Antibody substitutions against an HxlR-family transcriptional regulator

The target is an HxlR-family transcriptional regulator from Thermoactinomycetaceae: MNRCICPKFEAAIEVLAKKWTGLIIRVLMEKTCRFRDIREQIPQMSERMLAERLKELESNGILVRNVYPETPVRVEYELTDKGRSIEPILDEIQHWAERHL

The starting antibody Fv, numbered sequentially along each chain: VH: EVQLQESGPSLVKPSQTLSLTCSVTGDSRPSHDASWIRKFPGNKLEYMGYINAQGNTYYHPSLKSRISITRDTSKNQYYLQLNSVTTEDTATYYCARNYLIYWGQGTSVTVSS VL: DIVLTQSPATLSVTPGDSVSLSCRASQSVFKYLHWYQQKSHESPRLLIKYASKSISGIPSRFSGSGSGTDFTLSINSVETEDFGMYFCQQVNSEPKTFGGGTKLEIK

This is the structural model for those sequences.
Amino acid sequence: MNRCICPKFEAAIEVLAKKWTGLIIRVLMEKTCRFRDIREQIPQMSERMLAERLKELESNGILVRNVYPETPVRVEYELTDKGRSIEPILDEIQHWAERHL
Amino acid sequence: EVQLQESGPSLVKPSQTLSLTCSVTGDSRPSHDASWIRKFPGNKLEYMGYINAQGNTYYHPSLKSRISITRDTSKNQYYLQLNSVTTEDTATYYCARNYLIYWGQGTSVTVSS
Amino acid sequence: DIVLTQSPATLSVTPGDSVSLSCRASQSVFKYLHWYQQKSHESPRLLIKYASKSISGIPSRFSGSGSGTDFTLSINSVETEDFGMYFCQQVNSEPKTFGGGTKLEIK
């Protein structure tokens, strides 16, 4: 293997290693969520930070924001196929954490 | 409960364009992924391609020159267009959604003169 | 393209038997392999995702194992409704590909 950092690996780390990102994805693996549902599962995360992370994850194609034109407007978040493919990676992180933390 | 239904012609002549529609019910989401899969005689499955929630497509390389997958989010419908068909395109065509958890019943298409 | 080879092509069993179906990939797909069931006149149904992850609503007698190139779908105590076709699919590399299937039939 070459000794330089693969650009694709670097791009993946820039998305996945941000604070809260792994936890948000883990929450969405269980079910489609509204904004408040995610906040309740991660109460230490600010609303501003959650909004920022959700926008970043949407722009990376990891989740979709479903907007339902109701009164009031209902917004739900759900993982895409790309987002769900992160599941084995998070499982390995969980395994490492169980052994070392 | 999410349900998918394929519709379109059951018989298409060689060199014509096959056009199929996937209608989704029981899911009020306006945009989501959709995939097209076909099953040839003899039980061979081929993943033809997809359109993701953002509208970007991927196509199987062997089909890339003649396939198009599109959608109408207002109707919750997805479309497959396959140009210049031959008898080798005879198959049962399925649409699937939500990472191939939800499959349609399939529609049988025969390409014959 | 990654070729998936399923064996055996046909498996004849009596209800109550426990069975294992094999899927071998031409190169490593890590854990990115799914298992589907397709009964006569039905569409495929997802049984197992990512080699071993369970799916809500699928009976616990279905389980998966393996990683890399060798994968197994196990059915503990086969029931009469389990007869049909079983397909593996790799989702590691584009194009995503399916195996040729194993037919599970009553002996």

All structures and outcomes here are computed predictions, and none comes from an experiment.

Problem 1. The reference, meaning the best design so far, is the starting antibody. What does light-chain Y50E in CDR-L2 do?

Solution. It brings a large predicted loss. Light-chain Tyr50 lies against the target's helical residues Arg84, Ser85, Glu87 and Pro88, hydrogen-bonding to the backbone of Arg84 and Ser85. With glutamate, the antibody cannot be placed reliably. Losing the ring and adding negative charge near Glu87 are plausible causes.

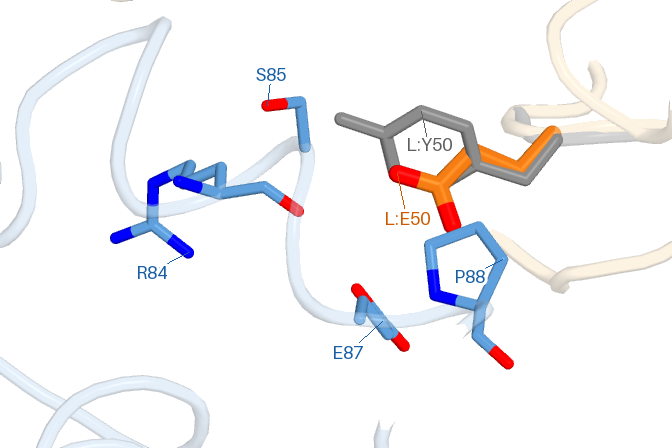
Light-chain Y50E, overlaid on the earlier pose, by target Arg84, Ser85, Glu87 and Pro88 (old side chain gray, new orange, target blue). Each close-up shows one of several predicted models, with close polar atoms joined by dashes; the description keeps to bonds found in a majority of the models.

Problem 2. How does heavy-chain I101A + light-chain Y50F fare?

Solution. The pair is predicted to stabilize the complex and becomes the reference. Light-chain Phe50 gives up the hydroxyl's hydrogen bonds but covers the same target residues, suggesting that the ring matters more. Heavy-chain position 101 makes no consistent contact before or after, while heavy-chain Asp33 and Tyr99 gain hydrogen bonds with target Asp81. Neither substitution can be credited alone.

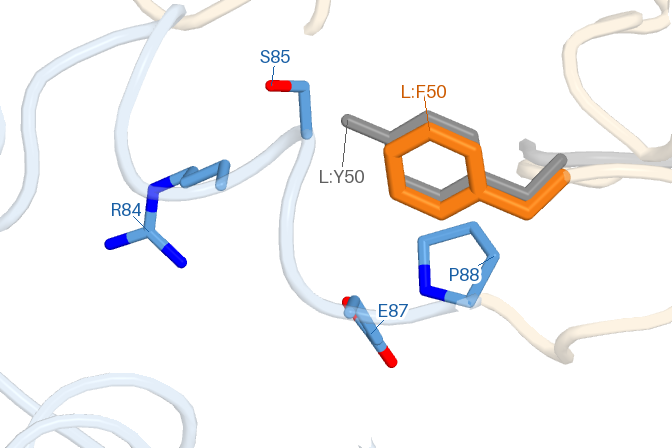
Light-chain Y50F with target Arg84, Ser85, Glu87 and Pro88.

Problem 3. What follows from light-chain K31R + K53R?

Solution. A predicted loss. Light-chain position 31 only grazes the target either way. Light-chain Arg53 keeps the lysine's salt bridges to target Glu87 and Asp91 but loses its packing there, and the backbone hydrogen bond from heavy-chain Tyr99 to target Asp81 disappears. Preserving charge evidently need not preserve fit, though either substitution could be responsible.

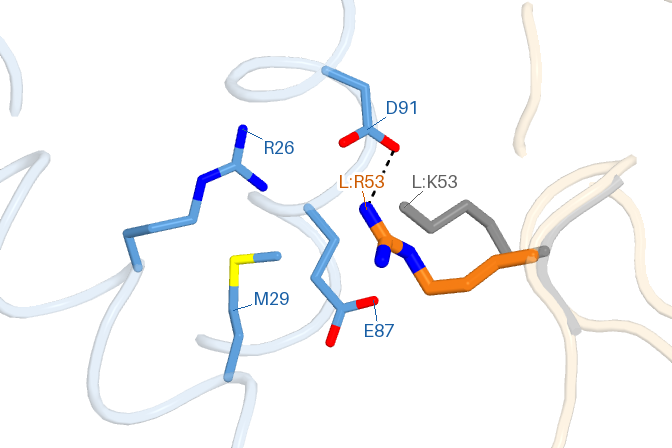
Light-chain K53R with target Arg26, Glu87 and Asp91.

Problem 4. What is the effect of light-chain F50R?

Solution. It is predicted to destabilize the complex severely. The ring's contacts with target Arg84, Ser85, Glu87 and Pro88 go, and no dependable binding arrangement emerges. Since both charges fare badly here, the missing aromatic surface is the likelier explanation.

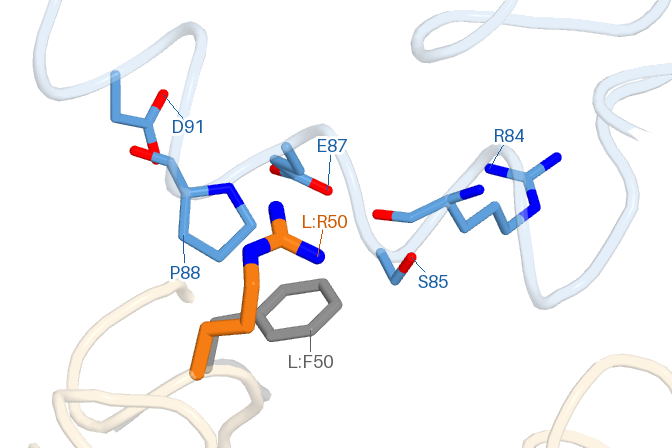
Light-chain F50R, overlaid on the earlier pose, near target Arg84, Glu87, Pro88 and Asp91.

Problem 5. What happens with heavy-chain A53P in CDR-H2?

Solution. This step gives a predicted gain and is carried forward. Alanine hardly reaches target Val64 and Thr80, whereas proline rests against Thr80, probably helped by its compact nonpolar ring. Heavy-chain CDR-H1 also adjusts: Ser31 gains a hydrogen bond to target Glu78 and His32 to Asp81, while Pro30 leaves target Asn66.

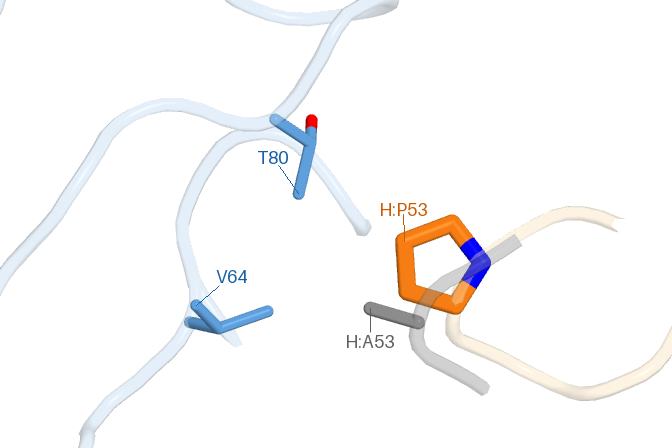
Heavy-chain A53P with target Val64 and Thr80.

Problem 6. How does heavy-chain Q54K compare?

Solution. The prediction is essentially unchanged, so the reference stays. Glutamine brushes target Gly61, and lysine hydrogen-bonds to the backbone of target Ser59. That peripheral bond may be worth little, or be offset as heavy-chain Asp27 approaches the like-charged target Glu78.

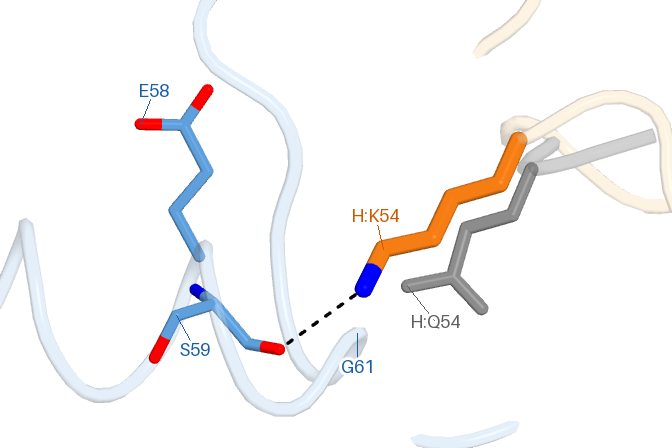
Heavy-chain Q54K with target Glu58, Ser59 and Gly61.

Problem 7. What does light-chain Y32H in CDR-L1 do?

Solution. It is predicted to destabilize the complex. Tyrosine sits against target Ser85 and Pro88 and hydrogen-bonds to the Ser85 backbone. Histidine loses that bond and only skims both residues, probably because it is too short.

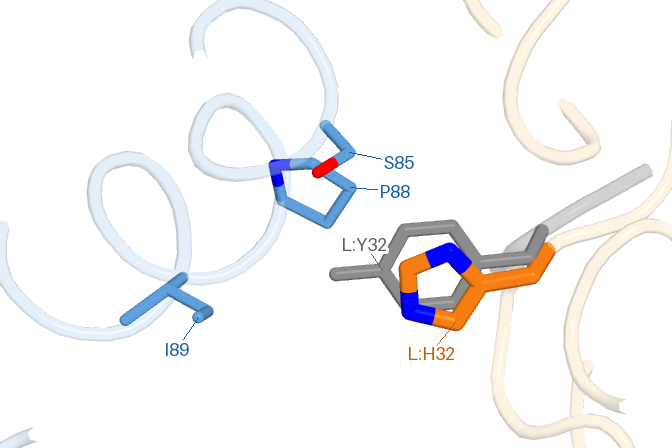
Light-chain Y32H with target Ser85, Pro88 and Ile89.

Problem 8. And heavy-chain S28H in CDR-H1?

Solution. No clear change is predicted, and serine stays. Neither side chain holds a consistent contact with the target in this comparison, so the added ring appears to find nothing to grip.

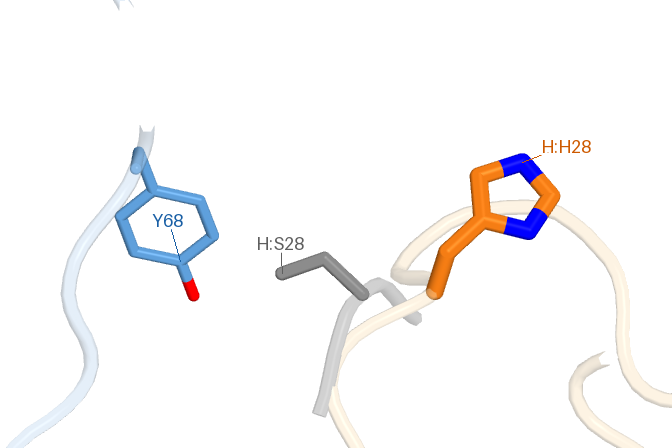
Heavy-chain S28H with target Tyr68.

Problem 9. What comes of heavy-chain N98K in CDR-H3?

Solution. The predicted result is neutral, and asparagine is retained. Both side chains make only glancing contact with target Asp81. A positive charge near an acid does not guarantee a salt bridge, and none forms here.

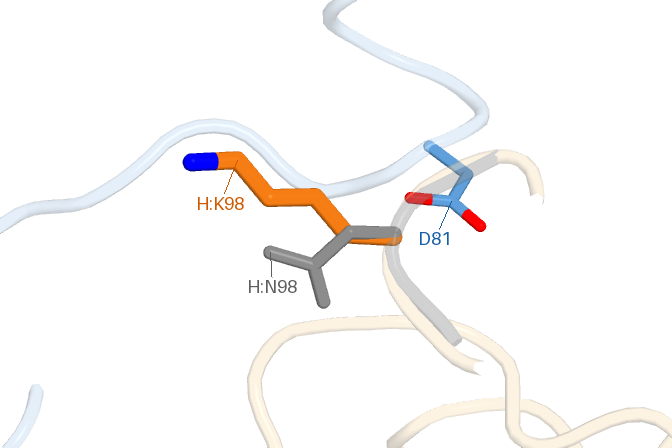
Heavy-chain N98K with target Asp81.

Problem 10. How does heavy-chain S31N + Y99M fare?

Solution. The result is a predicted gain and a new reference. Heavy-chain Asn31 gives up the serine's hydrogen bonds to target Asn66 and Glu78. Heavy-chain Met99, like the tyrosine, lies against target Asp81 and Arg84, and adds a backbone hydrogen bond to Asp81. Other bonds around Asp81 rearrange, and light-chain Lys53 settles against target Asp91. Flexible methionine may fit better, but this step cannot separate the substitutions.

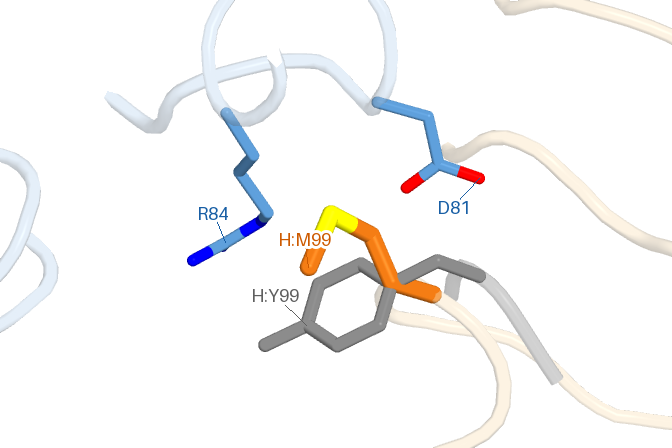
Heavy-chain Y99M with target Asp81 and Arg84.

Problem 11. What is the effect of heavy-chain P53D?

Solution. It produces a predicted loss. Aspartate meets target Val64 and Thr80 just as proline now does, so the contacts alone do not explain it. A carboxylate may be costly to strip of water against this largely nonpolar patch.

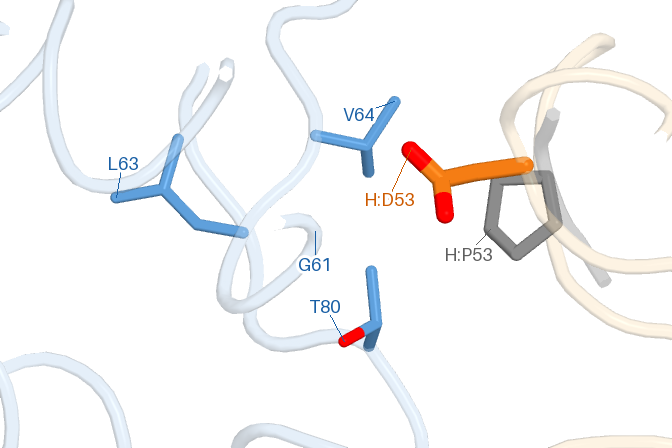
Heavy-chain P53D with target Gly61, Leu63, Val64 and Thr80.

Problem 12. What happens with light-chain Y32D + F50Y?

Solution. Together they are predicted to destabilize the complex greatly. Light-chain Asp32 loses the hydrogen bond and packing at target Ser85 and scarcely reaches Pro88. Light-chain Tyr50 keeps Glu87 and Pro88 but also loses Ser85. Step 7 makes the shortening at position 32 a likely contributor, though the pair leaves each share uncertain.

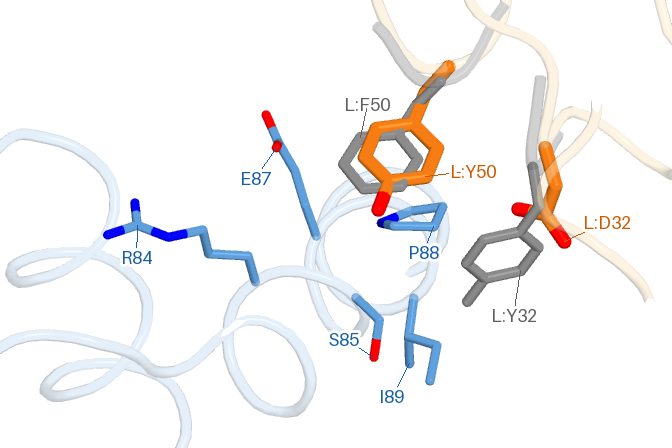
Light-chain Y32D + F50Y with target Arg84, Ser85, Glu87, Pro88 and Ile89.

Problem 13. What does heavy-chain H32N in CDR-H1 do?

Solution. It is predicted to stabilize the complex and is adopted. Asparagine keeps the histidine's hydrogen bond to target Glu78, adds another to the Leu79 backbone and nestles against Val64. The smaller amide seems to suit this strand surface. On the heavy chain, the Asn31 backbone now bonds to target Asn66 and Asn98 meets target Arg84, although Ser28 and Arg29 withdraw from target Tyr68.

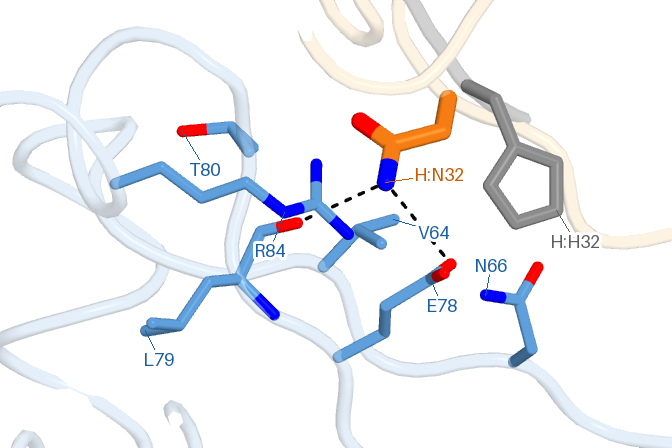
Heavy-chain H32N with target Val64, Glu78, Leu79 and Arg84.

Problem 14. How does heavy-chain N31G + P53G compare?

Solution. The pair shows a predicted loss. Heavy-chain Gly31 loses the backbone hydrogen bond to target Asn66, and Gly53 gives up the packing against target Val64 and Thr80. New contacts, including a salt bridge from heavy-chain Arg29 to target Glu78, do not compensate. Either glycine may also loosen its loop.

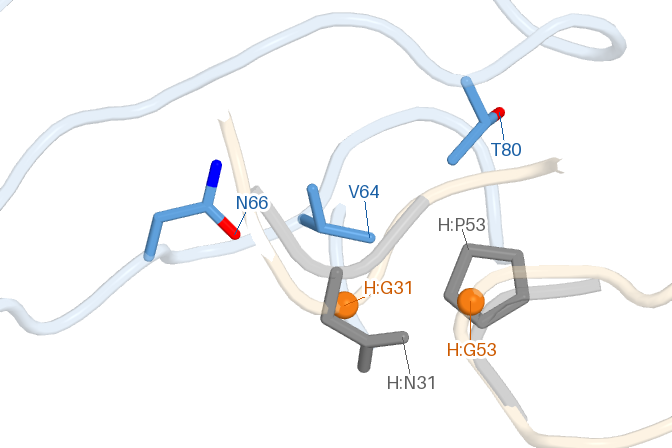
Heavy-chain N31G + P53G with target Val64, Asn66 and Thr80.

Problem 15. What follows from heavy-chain N52D + N98T?

Solution. The complex is predicted to be destabilized. Heavy-chain position 52 has no lasting target contact in either form. Heavy-chain Asn98 now packs and hydrogen-bonds with target Arg84, which threonine only grazes, and heavy-chain Asn31 loses its bond to target Asn66. Losing Arg84 is a plausible cause, but the added charge could also matter.

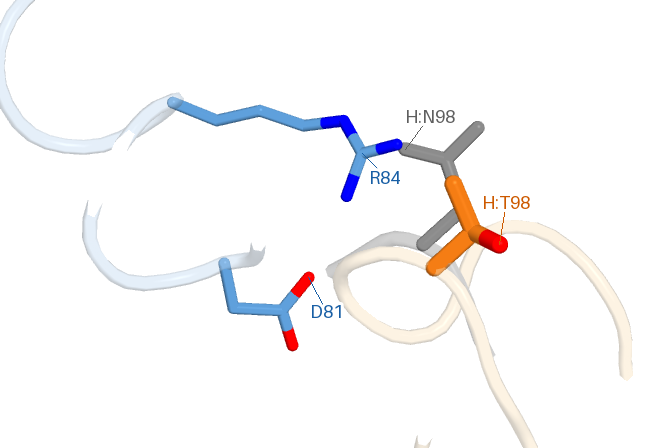
Heavy-chain N98T with target Asp81 and Arg84.

Problem 16. What is the effect of light-chain F50I?

Solution. The predicted loss is large. Phenylalanine covers target Ser85, Glu87 and Pro88, whereas with isoleucine the antibody shifts and this position meets Asp91 instead. Hydrophobicity alone seems insufficient without a flat ring.

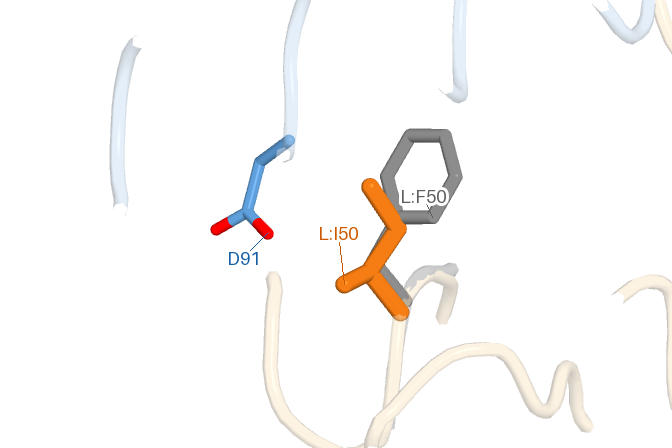
Light-chain F50I with target Asp91, the old binder overlaid on the new pose.

The best design is the reference from step 13, a large predicted gain over the start, with a confidently modelled interface. It carries heavy-chain S31N + H32N + A53P + Y99M + I101A and light-chain Y50F.

Its sequence is: VH: EVQLQESGPSLVKPSQTLSLTCSVTGDSRPNNDASWIRKFPGNKLEYMGYINPQGNTYYHPSLKSRISITRDTSKNQYYLQLNSVTTEDTATYYCARNMLAYWGQGTSVTVSS VL: DIVLTQSPATLSVTPGDSVSLSCRASQSVFKYLHWYQQKSHESPRLLIKFASKSISGIPSRFSGSGSGTDFTLSINSVETEDFGMYFCQQVNSEPKTFGGGTKLEIK

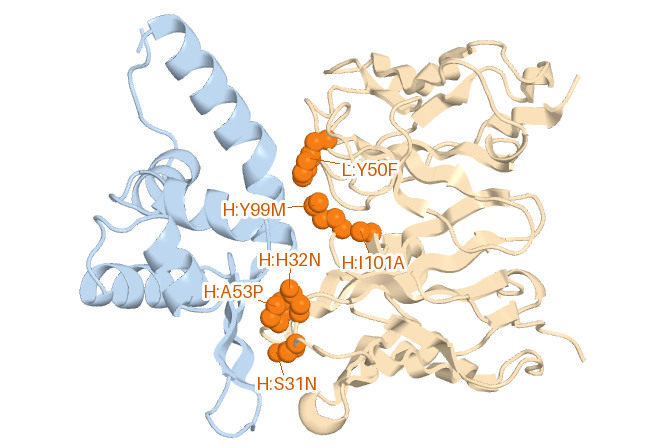
The final complex, with the target pale blue, the binder pale orange and side chains that differ from the start as orange spheres.

Against the target's helix, the predictions favor aromatic rings around Ser85 and Pro88: phenylalanine at light-chain 50, and tyrosine at light-chain 32, where it also reaches the Ser85 backbone. Light-chain Lys49 and Lys53 supply positive charge for target Glu87, with Lys53 also pairing with Asp91.

On the heavy chain, they favor a small amide at 32 for target Glu78 and the Leu79 backbone, and proline at 53 against Val64 and Thr80. Heavy-chain Asp33, Asn98 and Met99 engage target Asp81 and Arg84, and the Asn31 backbone holds Asn66, though these residues' individual benefits are not established.

The predictions disfavor charged or branched aliphatic replacements for the light-chain 50 ring, shorter side chains at light-chain 32, aspartate at heavy-chain 53, and glycines at heavy-chain 31 and 53 together. The substitutions tried at heavy-chain 28 and 54, on the rim of the interface, offer no predicted benefit.